# Designing an antibody against the B chain of heat-labile enterotoxin IIA

The target is the B chain of Escherichia coli heat-labile enterotoxin IIA, the subunit that attaches the toxin to host cells. The site spans several strands and their neighboring loops, which are rich in serine and threonine.

Target sequence: QVYAGVSEHFRNICNQTTADIVAGVQLKKYIADVNTNTRGIYVVSNTGGVWYIPGGRDYPDNFLSGEIRKTAMAAILSDTKVNLCAKTSSSPNHIWAMELDRES

The binder is an antibody Fv with heavy (HC) and light (LC) chains, starting as: VH: EVQLVQSGAEVKKPGASVKVSCKASGYTYKSEVIHWVRQAPGQGLEWIGGIERGDGDTYYRRKFQGRVTMTADTSTSTVYMELSSLRSEDTAVYYCARRGPPGSPVENHLAYWGQGTLVTVSS VL: DVQVTQSPSSLSASVGDRVTITCRSSQSISENSLFTFYSWYLHKPGKAPQLLIYDISNRLSGVPDRFSGSGSGTDFTLTISSLQPEDFATYYCLQLYDNRYTFGQGTKVEIK

Predicted structure:
């Protein structure tokens, strides 16, 4: 994994949490699931990793969760990598913040 | 590279406790879970539980609930598994293991393993 | 608790034989497929278990083509198309669900 290209602000906000930075992730799939036990928005990386975007099961949907989902869709459509602040102890991993990385 | 190095073999009497350590080196995450798996002689592999390093959250298989305690020391990148009230059937090789890196194809699979620690419980 | 039943518990085979090992999970399938993961491990005495197949059918880098995995729902299969001398070992399937792992009982593959 590579941490280059992570902005100082993004690193600082993630480091204040128990989550981890996962840099340079290339997203390929966007999944919207309405199933009661698994409902939510998920993204899948080019290597098969699965990430949950809050605003479904575990977190109230709000404006900022919507912005993470928009950022993910933009990254997929533009084939641009993202940096994640993610709780990596869950299966699937939970995204707490996302940074679009145009310079990758 | 990722390595998990465990403490050495232990010999214990029934009723005692054993504490096995697992030190992680190389690439690590705060929210990483270190899992423990054992194999008794002539038996298969058995998952015991796991501990999230950053917040100390534990996940124990029901069979071990009440006898196992896992702790983490983030300053040394070491986790510990303590098994109490030992019985002869607790004789086993104990492994620590972790999942592959987040975002990788093996992120949900135990990809890195310690060398194993033999615990022998005998009178 | 999820139970994973692996069969056979042991088998005897010759170099060159086709070997098939199956696992069945007690867990209901389907709508939880994003949260349930299956893998196959090889375990030799004195060594740590080695990951062979992840996510049902994907070989880990360096695993020979003779190993293949398949399955769906609760039934999963590991196939060794032409057994080699280094393949005599115990094989385990492993299920991850809800942050908990469950191993099958293991299949010991012995030389005939």
């Amino acid at each position: 994994q590579v941490y280059a290209g992570v902005s100082e602000h993004f690193r600082n906000i993630c480091n204040q949490t128990t989550a981890d930075i996962v840099a340079g992730v290339q997203l390929k799939k966007y999944i919207a699931d309405v199933n009661t036990n698994t409902r939510g928005i998920y993204v899948v990386s080019n290597t098969g990793g699965v990430w949950y975007i809050p605003g479904g099961r575990d977190y109230p949907d709000n404006f900022l969760s919507g912005e993470i989902r928009k950022t993910a869709m933009a990254a997929i459509l533009s084939d641009t990598k993202v940096n994640l602040c993610a709780k990596t102890s869950s299966s699937p991993n939970h995204i707490w913040a996302m940074e679009l990385d145009r310079e990758s | 590279e990722v390595q998990l190095v465990q403490s050495g073999a232990e010999v214990k009497k029934p009723g005692a406790s054993v504490k096995v350590s697992c030190k992680a080196s190389g690439y690590t995450y705060k929210s990483e879970v270190i899992h423990w798996v054992r194999q008794a002689p002539g038996q298969g592999l058995e998952w015991i539980g796991g501990i999230e390093r950053g917040d100390g959250d534990t996940y124990y298989r029901r069979k071990f609930q009440g006898r196992v305690t896992m702790t983490a020391d983030t300053s040394t990148s070491t986790v510990y598994m303590e098994l109490s009230s030992l019985r002869s059937e607790d004789t086993a090789v104990y492994y620590c293991a972790r999942r592959g890196p987040p975002g990788s194809p093996v992120e949900n699979h135990l990809a890195y393993w310690g060398q194993g620690t033999l615990v022998t419980v005998s009178s | 608790d999820v139970q994973v039943t692996q069969s056979p518990s042991s088998l005897s085979a010759s170099v060159g034989d086709r070997v098939t090992i199956t696992c069945r999970s007690s867990q209901s399938i389907s709508e939880n497929s994003l949260f349930t993961f299956y893998s196959w491990y090889l375990h030799k005495p004195g060594k740590a278990p080695q990951l062979l197949i992840y996510d049902i059918s994907n070989r880990l880098s360096g695993v020979p083509d003779r190993f293949s995995g398949s399955g769906s729902g609760t039934d999963f299969t590991l196939t060794i198309s032409s057994l080699q001398p280094e393949d005599f070992a115990t094989y385990y399937c492993l299920q991850l669900y809800d942050n908990r792992y469950t191993f099958g009982q293991g299949t010991k593959v012995e030389i005939k």

Numbering is sequential along each chain. Binder residues carry HC or LC, and unlabelled residues belong to the target. Every structure and outcome here comes from computational prediction rather than measurement.

Initially, the first two heavy-chain loops meet Asp20, Lys87 and Ser89, while the third reaches Val22, Trp51 and the loop from Thr88 to Asn93. The light chain covers Thr38, Tyr42 and Pro92. Each variant is compared with the reference, the best design so far.

## HC R99S and N108H

With HC R99S and N108H, the binder is predicted to grip more loosely than the starting design, which remains the reference. HC Arg99 hydrogen-bonds to the Thr88 and Ser90 backbones, which serine is probably too short to reach. HC His108 rests against Ser91 where asparagine made a hydrogen bond, so either replacement could contribute.

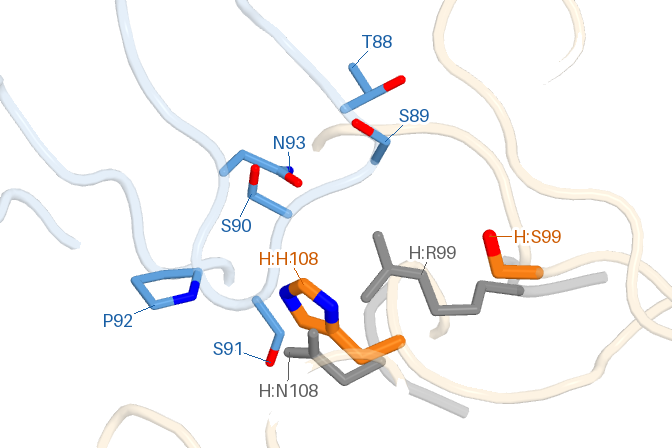
HC R99S and N108H beside target Thr88 through Asn93, with old side chains gray, new ones orange and target residues blue. These views use one predicted model apiece and draw its polar contacts as dashes; the discussion ignores those that don't recur across predictions.

## HC E52D and G103N, LC F37Y

HC E52D and G103N with LC F37Y produce tighter predicted binding, and all three are carried forward. HC Gly103 could bond to Ser45 and Thr47 only through its backbone. Asparagine uses its side-chain amide and also meets Val25, a plausible but unisolated source of the gain. The shorter HC Asp52 keeps Ser89 but loses the Lys87 salt bridge, and LC Tyr37 only grazes Ser91.

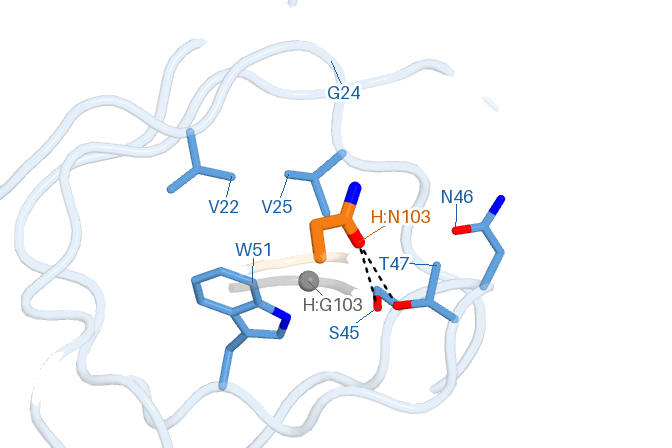
HC G103N among target Val25, Ser45, Thr47 and Trp51.

## HC S31D and N108H

For HC S31D and N108H, the predicted binding outlook is negative, and neither is kept. Replacing HC Ser31 with aspartate adds a salt bridge to Lys87 but puts negative charge near Asp20, which may offset it. HC His108, like the asparagine before it, makes only glancing contact.

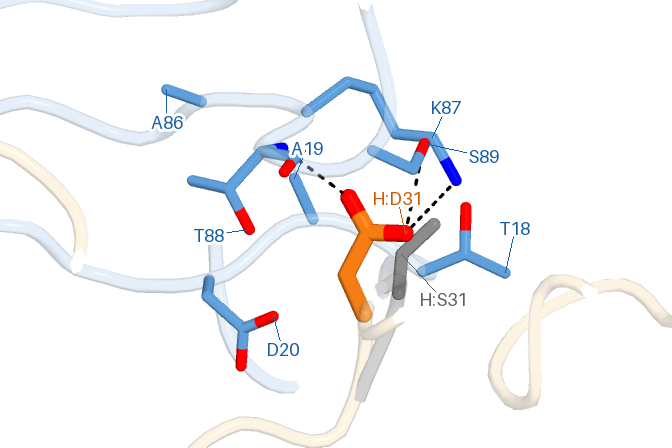
HC S31D with target Asp20, Lys87 and Ser89.

## HC S31D, LC F35I

HC S31D with LC F35I destabilizes the modelled complex, so the reference stands. HC Asp31 again sits near Asp20, this time without a compensating salt bridge. LC Ile35 keeps phenylalanine's contacts with Thr38, Tyr42 and Pro92 but misses Val50. Repulsion and reduced nonpolar contact may both matter.

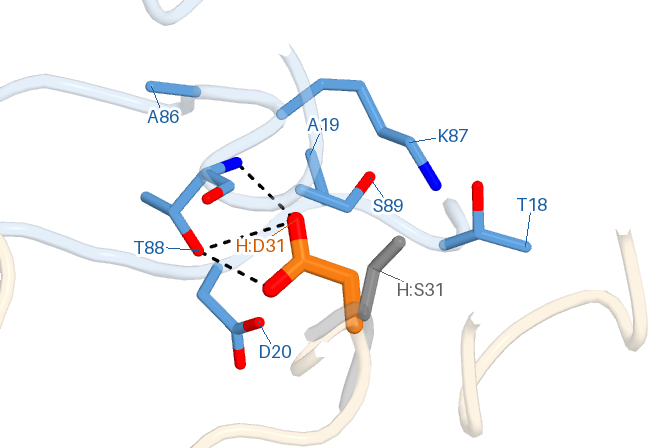
HC S31D near target Asp20, Lys87 and Thr88.

## HC S31D, V33I and N108H

Once HC S31D, V33I and N108H are made, the expected grip is looser, and the variant is dropped. HC Asp31 pairs with Lys87 but remains close to Asp20, while HC Asp55 loses its own Lys87 bridge. HC Ile33 touches Ser89 as valine does, and HC His108 hardly engages.

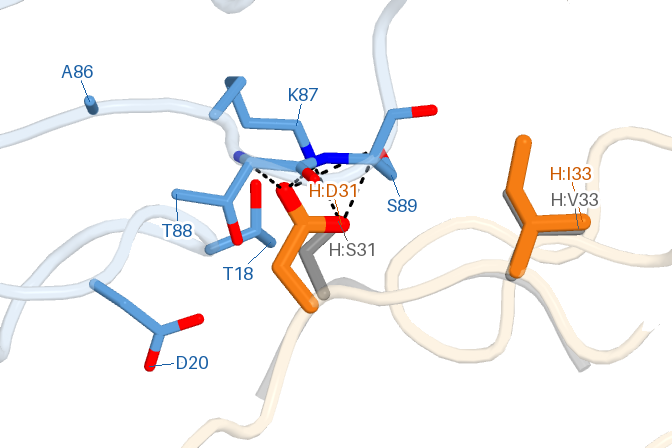
HC S31D and V33I with target Asp20, Lys87 and Ser89.

## HC V33L and R99K, LC E31D

HC V33L and R99K with LC E31D give roughly equivalent predicted binding, leaving the reference in place. HC Leu33 retains Ser89, but HC Lys99 loses arginine's bond to Ser90, and LC Asp31 lets go of Asn37. New hydrogen bonds elsewhere, including HC Glu107 to Thr47, may compensate.

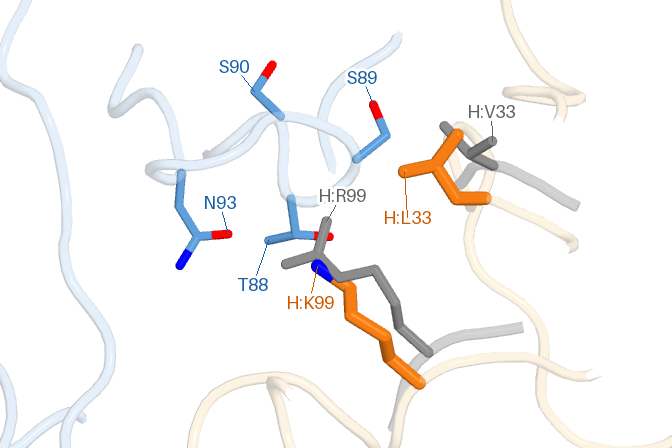
HC R99K and V33L near target Thr88, Ser89 and Ser90.

## HC Y27H and S104Q, LC F35G

The computed outlook for HC Y27H and S104Q with LC F35G is weaker binding, so none is kept. The two heavy-chain positions have little or no target contact before or after. LC Gly35 makes a backbone bond to Ser91 but gives up the ring that covered Thr38, Tyr42, Val50 and Pro92, probably the main cost.

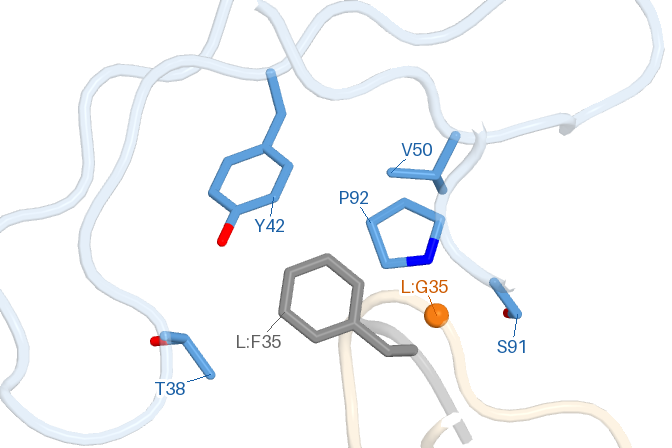
LC F35G with target Thr38, Tyr42, Val50 and Pro92.

## HC S31D, E107T and N108H, LC F35I

Together, HC S31D, E107T and N108H with LC F35I slightly stabilize the modelled complex, making this the reference. HC Thr107 preserves glutamate's bond to Asn93. HC His108 settles against Ser91 and Pro92 and bonds to the Asn93 backbone. HC Asp31 bridges to Lys87 despite nearby Asp20, while LC Ile35 loses Val50.

Only HC E107T is new, and the others all appeared in losing variants. The smaller threonine may let its neighbor histidine seat better, though no variant tests it alone.

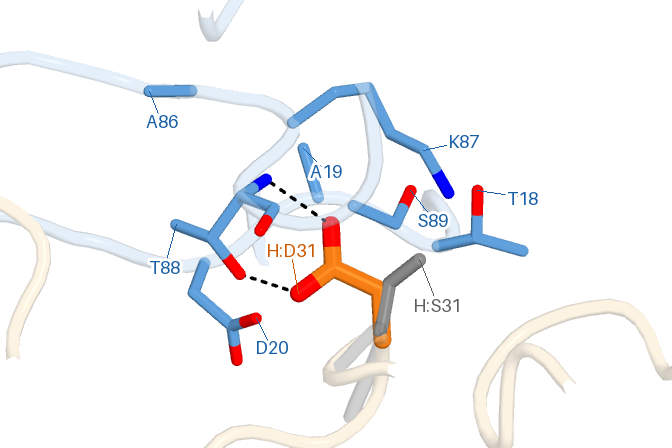
HC S31D beside target Asp20, Lys87 and Thr88.

## HC V33I and V106T

With HC V33I and V106T, the binder is expected to hold less tightly, and both are discarded. HC Ile33 still meets Ser89, and HC position 106 has no stable target contact either way. These contacts do not explain the decline.

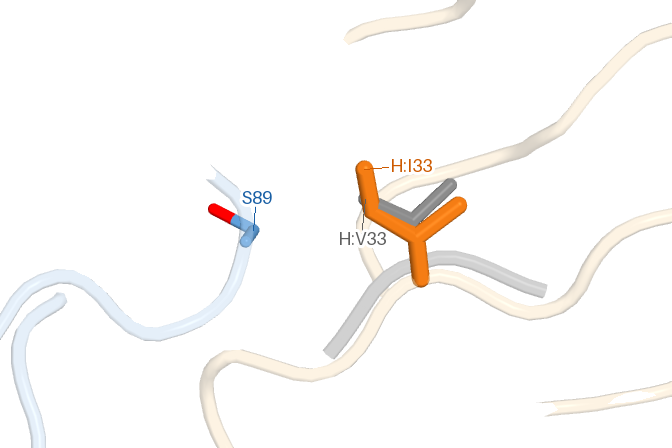
HC V33I beside target Ser89.

## HC K30Q, D52Y and R99H, LC Y37F

HC K30Q, D52Y and R99H with LC Y37F produce far looser predicted binding and are rejected. HC Gln30 loses lysine's bond to the Asn15 backbone. HC Tyr52 gives up the Lys87 bridge and Ser89 bond that aspartate makes in this reference, and HC His99 loses Ser90 and Asn93. LC Phe37 packing against Pro92 seems a poor exchange for these polar links.

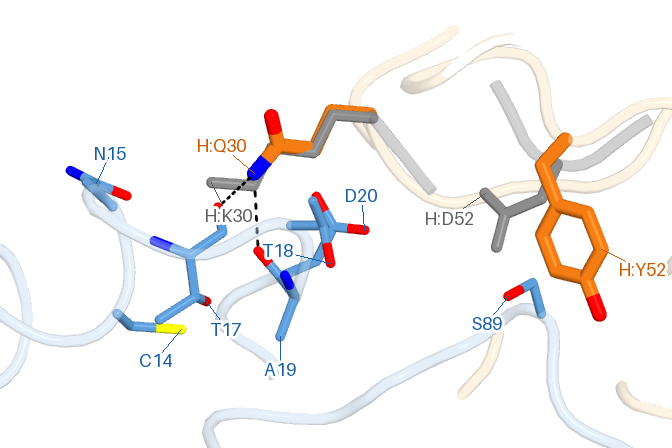
HC K30Q and D52Y with target Asn15, Thr17, Asp20 and Ser89.

## LC I29N and S30L

For LC I29N and S30L, the predicted binding outlook is neutral, and the reference stays. LC position 29 remains off the target, while LC position 30 goes from skimming Thr38 to skimming Asn35. Both appear peripheral.

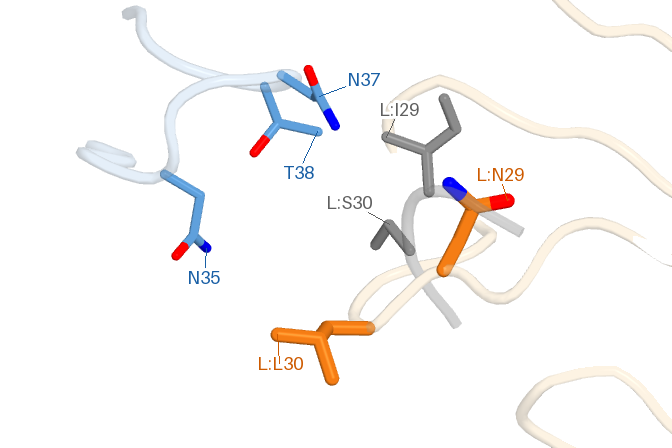
LC I29N and S30L near target Asn35, Asn37 and Thr38.

## LC L34V and I35Y

LC L34V and I35Y destabilize the computed complex and are not kept. The shorter LC Val34 loses leucine's packing against Ile31 and Tyr42. LC Tyr35 retains Thr38 but leaves Tyr42 and Pro92. Uncovering this largely nonpolar patch probably accounts for the decline.

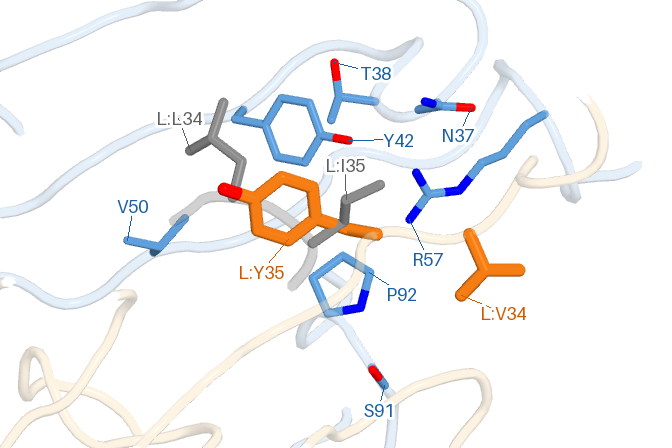
LC L34V and I35Y with target Thr38, Tyr42 and Pro92.

## HC R99N and H108W, LC I29N and D98L

Once HC R99N and H108W join LC I29N and D98L, the predicted grip is far looser, and the reference stands. The binder cannot be placed reliably, so its new contacts are unknown. Removing HC Arg99 and HC His108, which both hold the loop around Asn93, is a plausible cause.

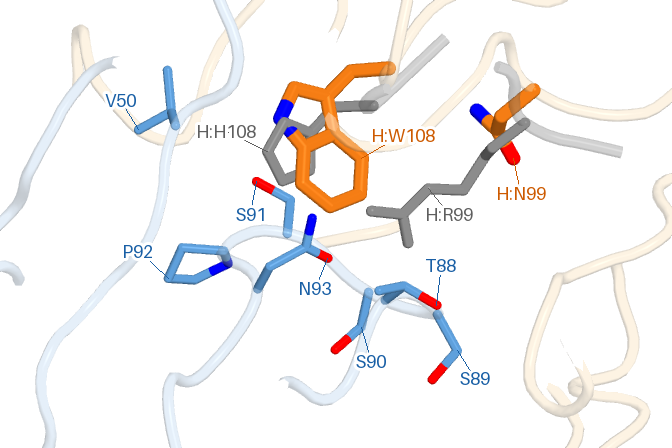
HC R99N and H108W with target Val50 and Thr88 through Asn93.

## HC D31M and V33N, LC L34W and D98Y

HC D31M and V33N with LC L34W and D98Y greatly destabilize the modelled complex and are dropped. HC Met31 forfeits the Lys87 bridge and Thr88 bonds. Yet HC Asn33 gains a hydrogen bond to Ser89, LC Trp34 to Asp33 and LC Tyr98 to Ser91. Elsewhere, HC Arg99 loses Asn93, and HC Asn103 loses Val25 and Ser45, suggesting that the new contacts come at the expense of the overall fit.

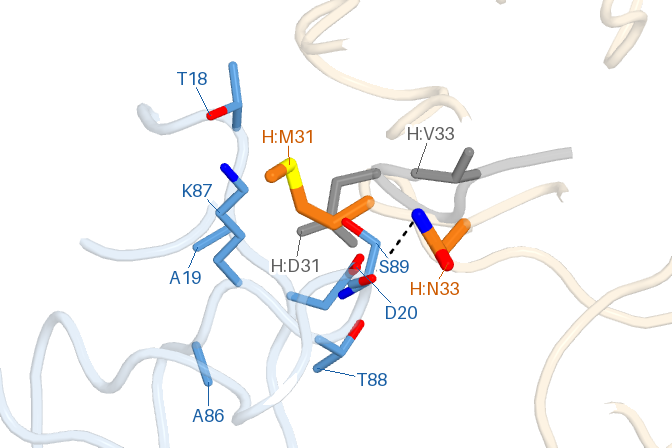
HC D31M and V33N near target Asp20, Lys87 and Ser89.

## HC T58K, LC R100P

HC T58K with LC R100P has a slightly positive predicted binding outlook and becomes the reference. Neither position steadily contacts the target before or after, so the effect is presumably indirect. Proline may restrain its loop, and HC Arg99 gains bonds to Ser89 and Ser91.

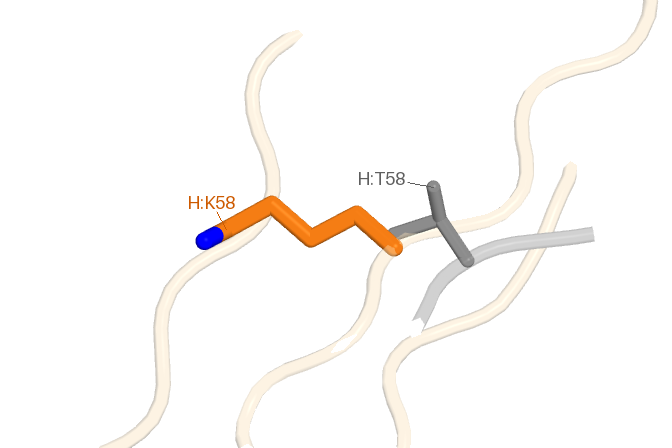
HC T58K, with no target residue close enough to draw.

## HC V33I and P101L

HC V33I and P101L slightly stabilize the computed complex, and both are carried forward. HC Ile33 keeps Ser89, and HC Leu101, like proline, has no lasting target contact. New salt bridges from HC Lys30 to Asp20 and HC Asp55 to Lys87 may reflect a subtle repositioning. HC V33I also appears in losing variants, so it earns no credit alone.

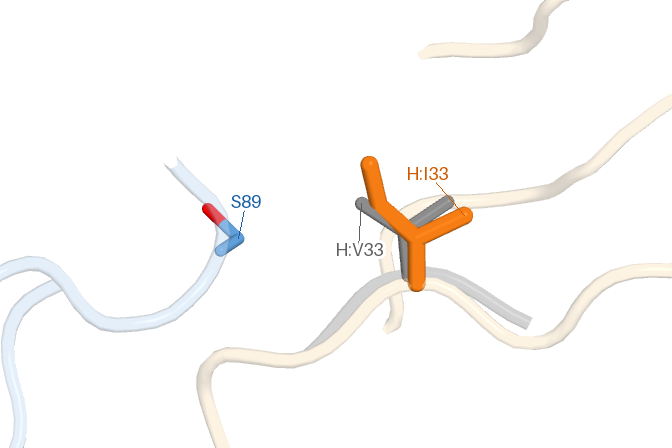
HC V33I next to target Ser89.

## HC I33H and G54T, LC N32Y

With HC I33H and G54T plus LC N32Y, the binder is predicted to grip more loosely, so none is retained. HC His33 adds a bond to the Ser89 backbone, and HC Thr54 adds one to Lys87. However, LC Tyr32 trades asparagine's Thr38 contact and Tyr42 bond for Asn35, and HC Asp55 loses Lys87. Those losses may outweigh the gains.

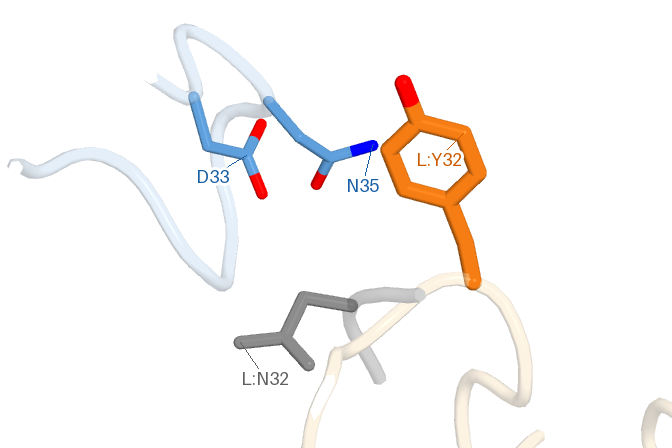
LC N32Y near target Asp33 and Asn35, with the old binder laid onto the new pose.

## HC D31Y and H108V

HC D31Y and H108V yield about the same predicted binding, leaving the reference unchanged. HC Tyr31 lies against Thr18 and Ala19 and keeps its backbone bonds, shedding both the Lys87 attraction and the Asp20 repulsion, which may roughly cancel. HC Val108 retains only Pro92, so histidine's wider contacts seem dispensable here.

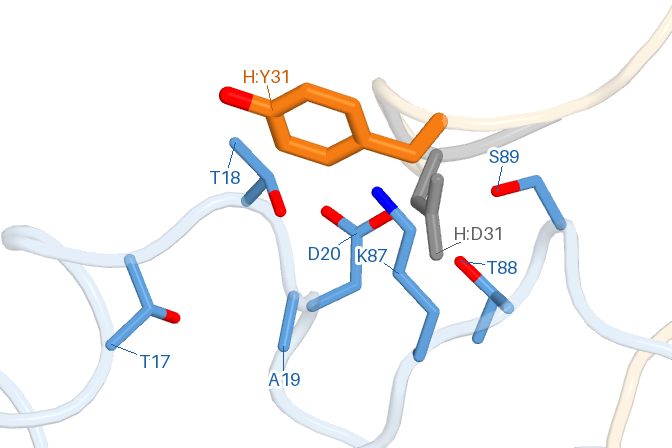
HC D31Y with target Thr18, Ala19, Asp20 and Lys87.

## HC I33H, LC L34Y

For HC I33H with LC L34Y, the computed binding outlook is neutral, and neither is adopted. HC His33 again bonds to the Ser89 backbone. LC Tyr34 keeps Ile31, Val44 and Val50 while exchanging Tyr42 for packing and a hydrogen bond with Lys29, apparently an even trade.

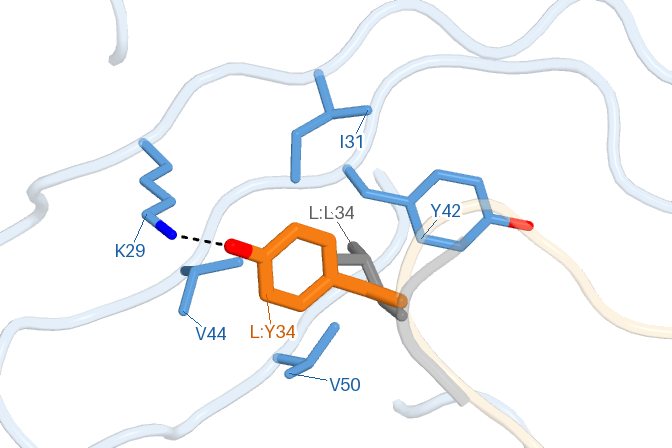
LC L34Y among target Lys29, Ile31, Tyr42, Val44 and Val50.

## The resulting design

The best design is the variant that adds HC V33I and P101L. It also carries HC S31D, E52D, T58K, G103N, E107T and N108H, with LC F35I, F37Y and R100P. Its interface is confidently modelled, and its predicted binding is far better than the starting design's.

Final sequence: VH: EVQLVQSGAEVKKPGASVKVSCKASGYTYKDEIIHWVRQAPGQGLEWIGGIDRGDGDKYYRRKFQGRVTMTADTSTSTVYMELSSLRSEDTAVYYCARRGLPNSPVTHHLAYWGQGTLVTVSS VL: DVQVTQSPSSLSASVGDRVTITCRSSQSISENSLITYYSWYLHKPGKAPQLLIYDISNRLSGVPDRFSGSGSGTDFTLTISSLQPEDFATYYCLQLYDNPYTFGQGTKVEIK

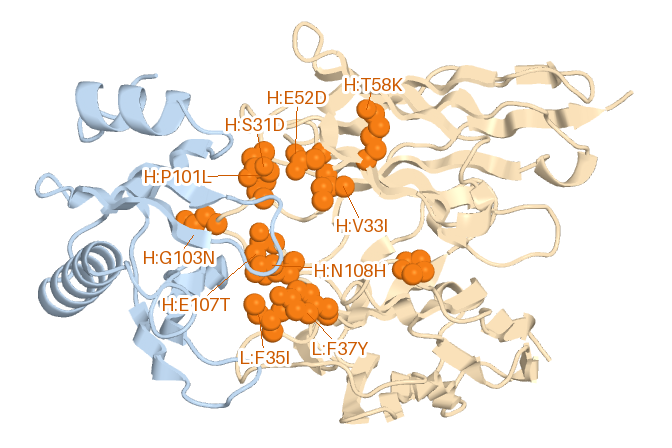
The final complex, with the target pale blue, the binder pale orange and side chains that differ from the start as orange spheres.

## What this target wants

The predictions favor hydrogen-bond donors that reach the loop from Thr88 to Asn93, especially the long, positive HC Arg99, supported by HC Thr107 and HC His108. They also favor an amide at HC 103 for Ser45 and Thr47, HC Lys30 opposite Asp20, and acidic side chains at HC 52 and HC 55 near Ser89 and Lys87. On the light chain, they favor LC Asn32 beside Tyr42 and nonpolar cover for Ile31, Tyr42, Val44 and Val50, supplied by leucine at LC 34 and isoleucine or phenylalanine at LC 35.

HC 31 depends on context, because an acid there faces both Lys87 and Asp20. Tyrosine is tolerated there in one combination, as are lysine at HC 99 and tyrosine at LC 34.

Every variant combines replacements, so these preferences remain inferences. The predictions argue against serine, histidine or asparagine at HC 99, against shrinking LC 34 to valine or LC 35 to glycine, and against bulky replacements that gain local contacts while displacing established ones.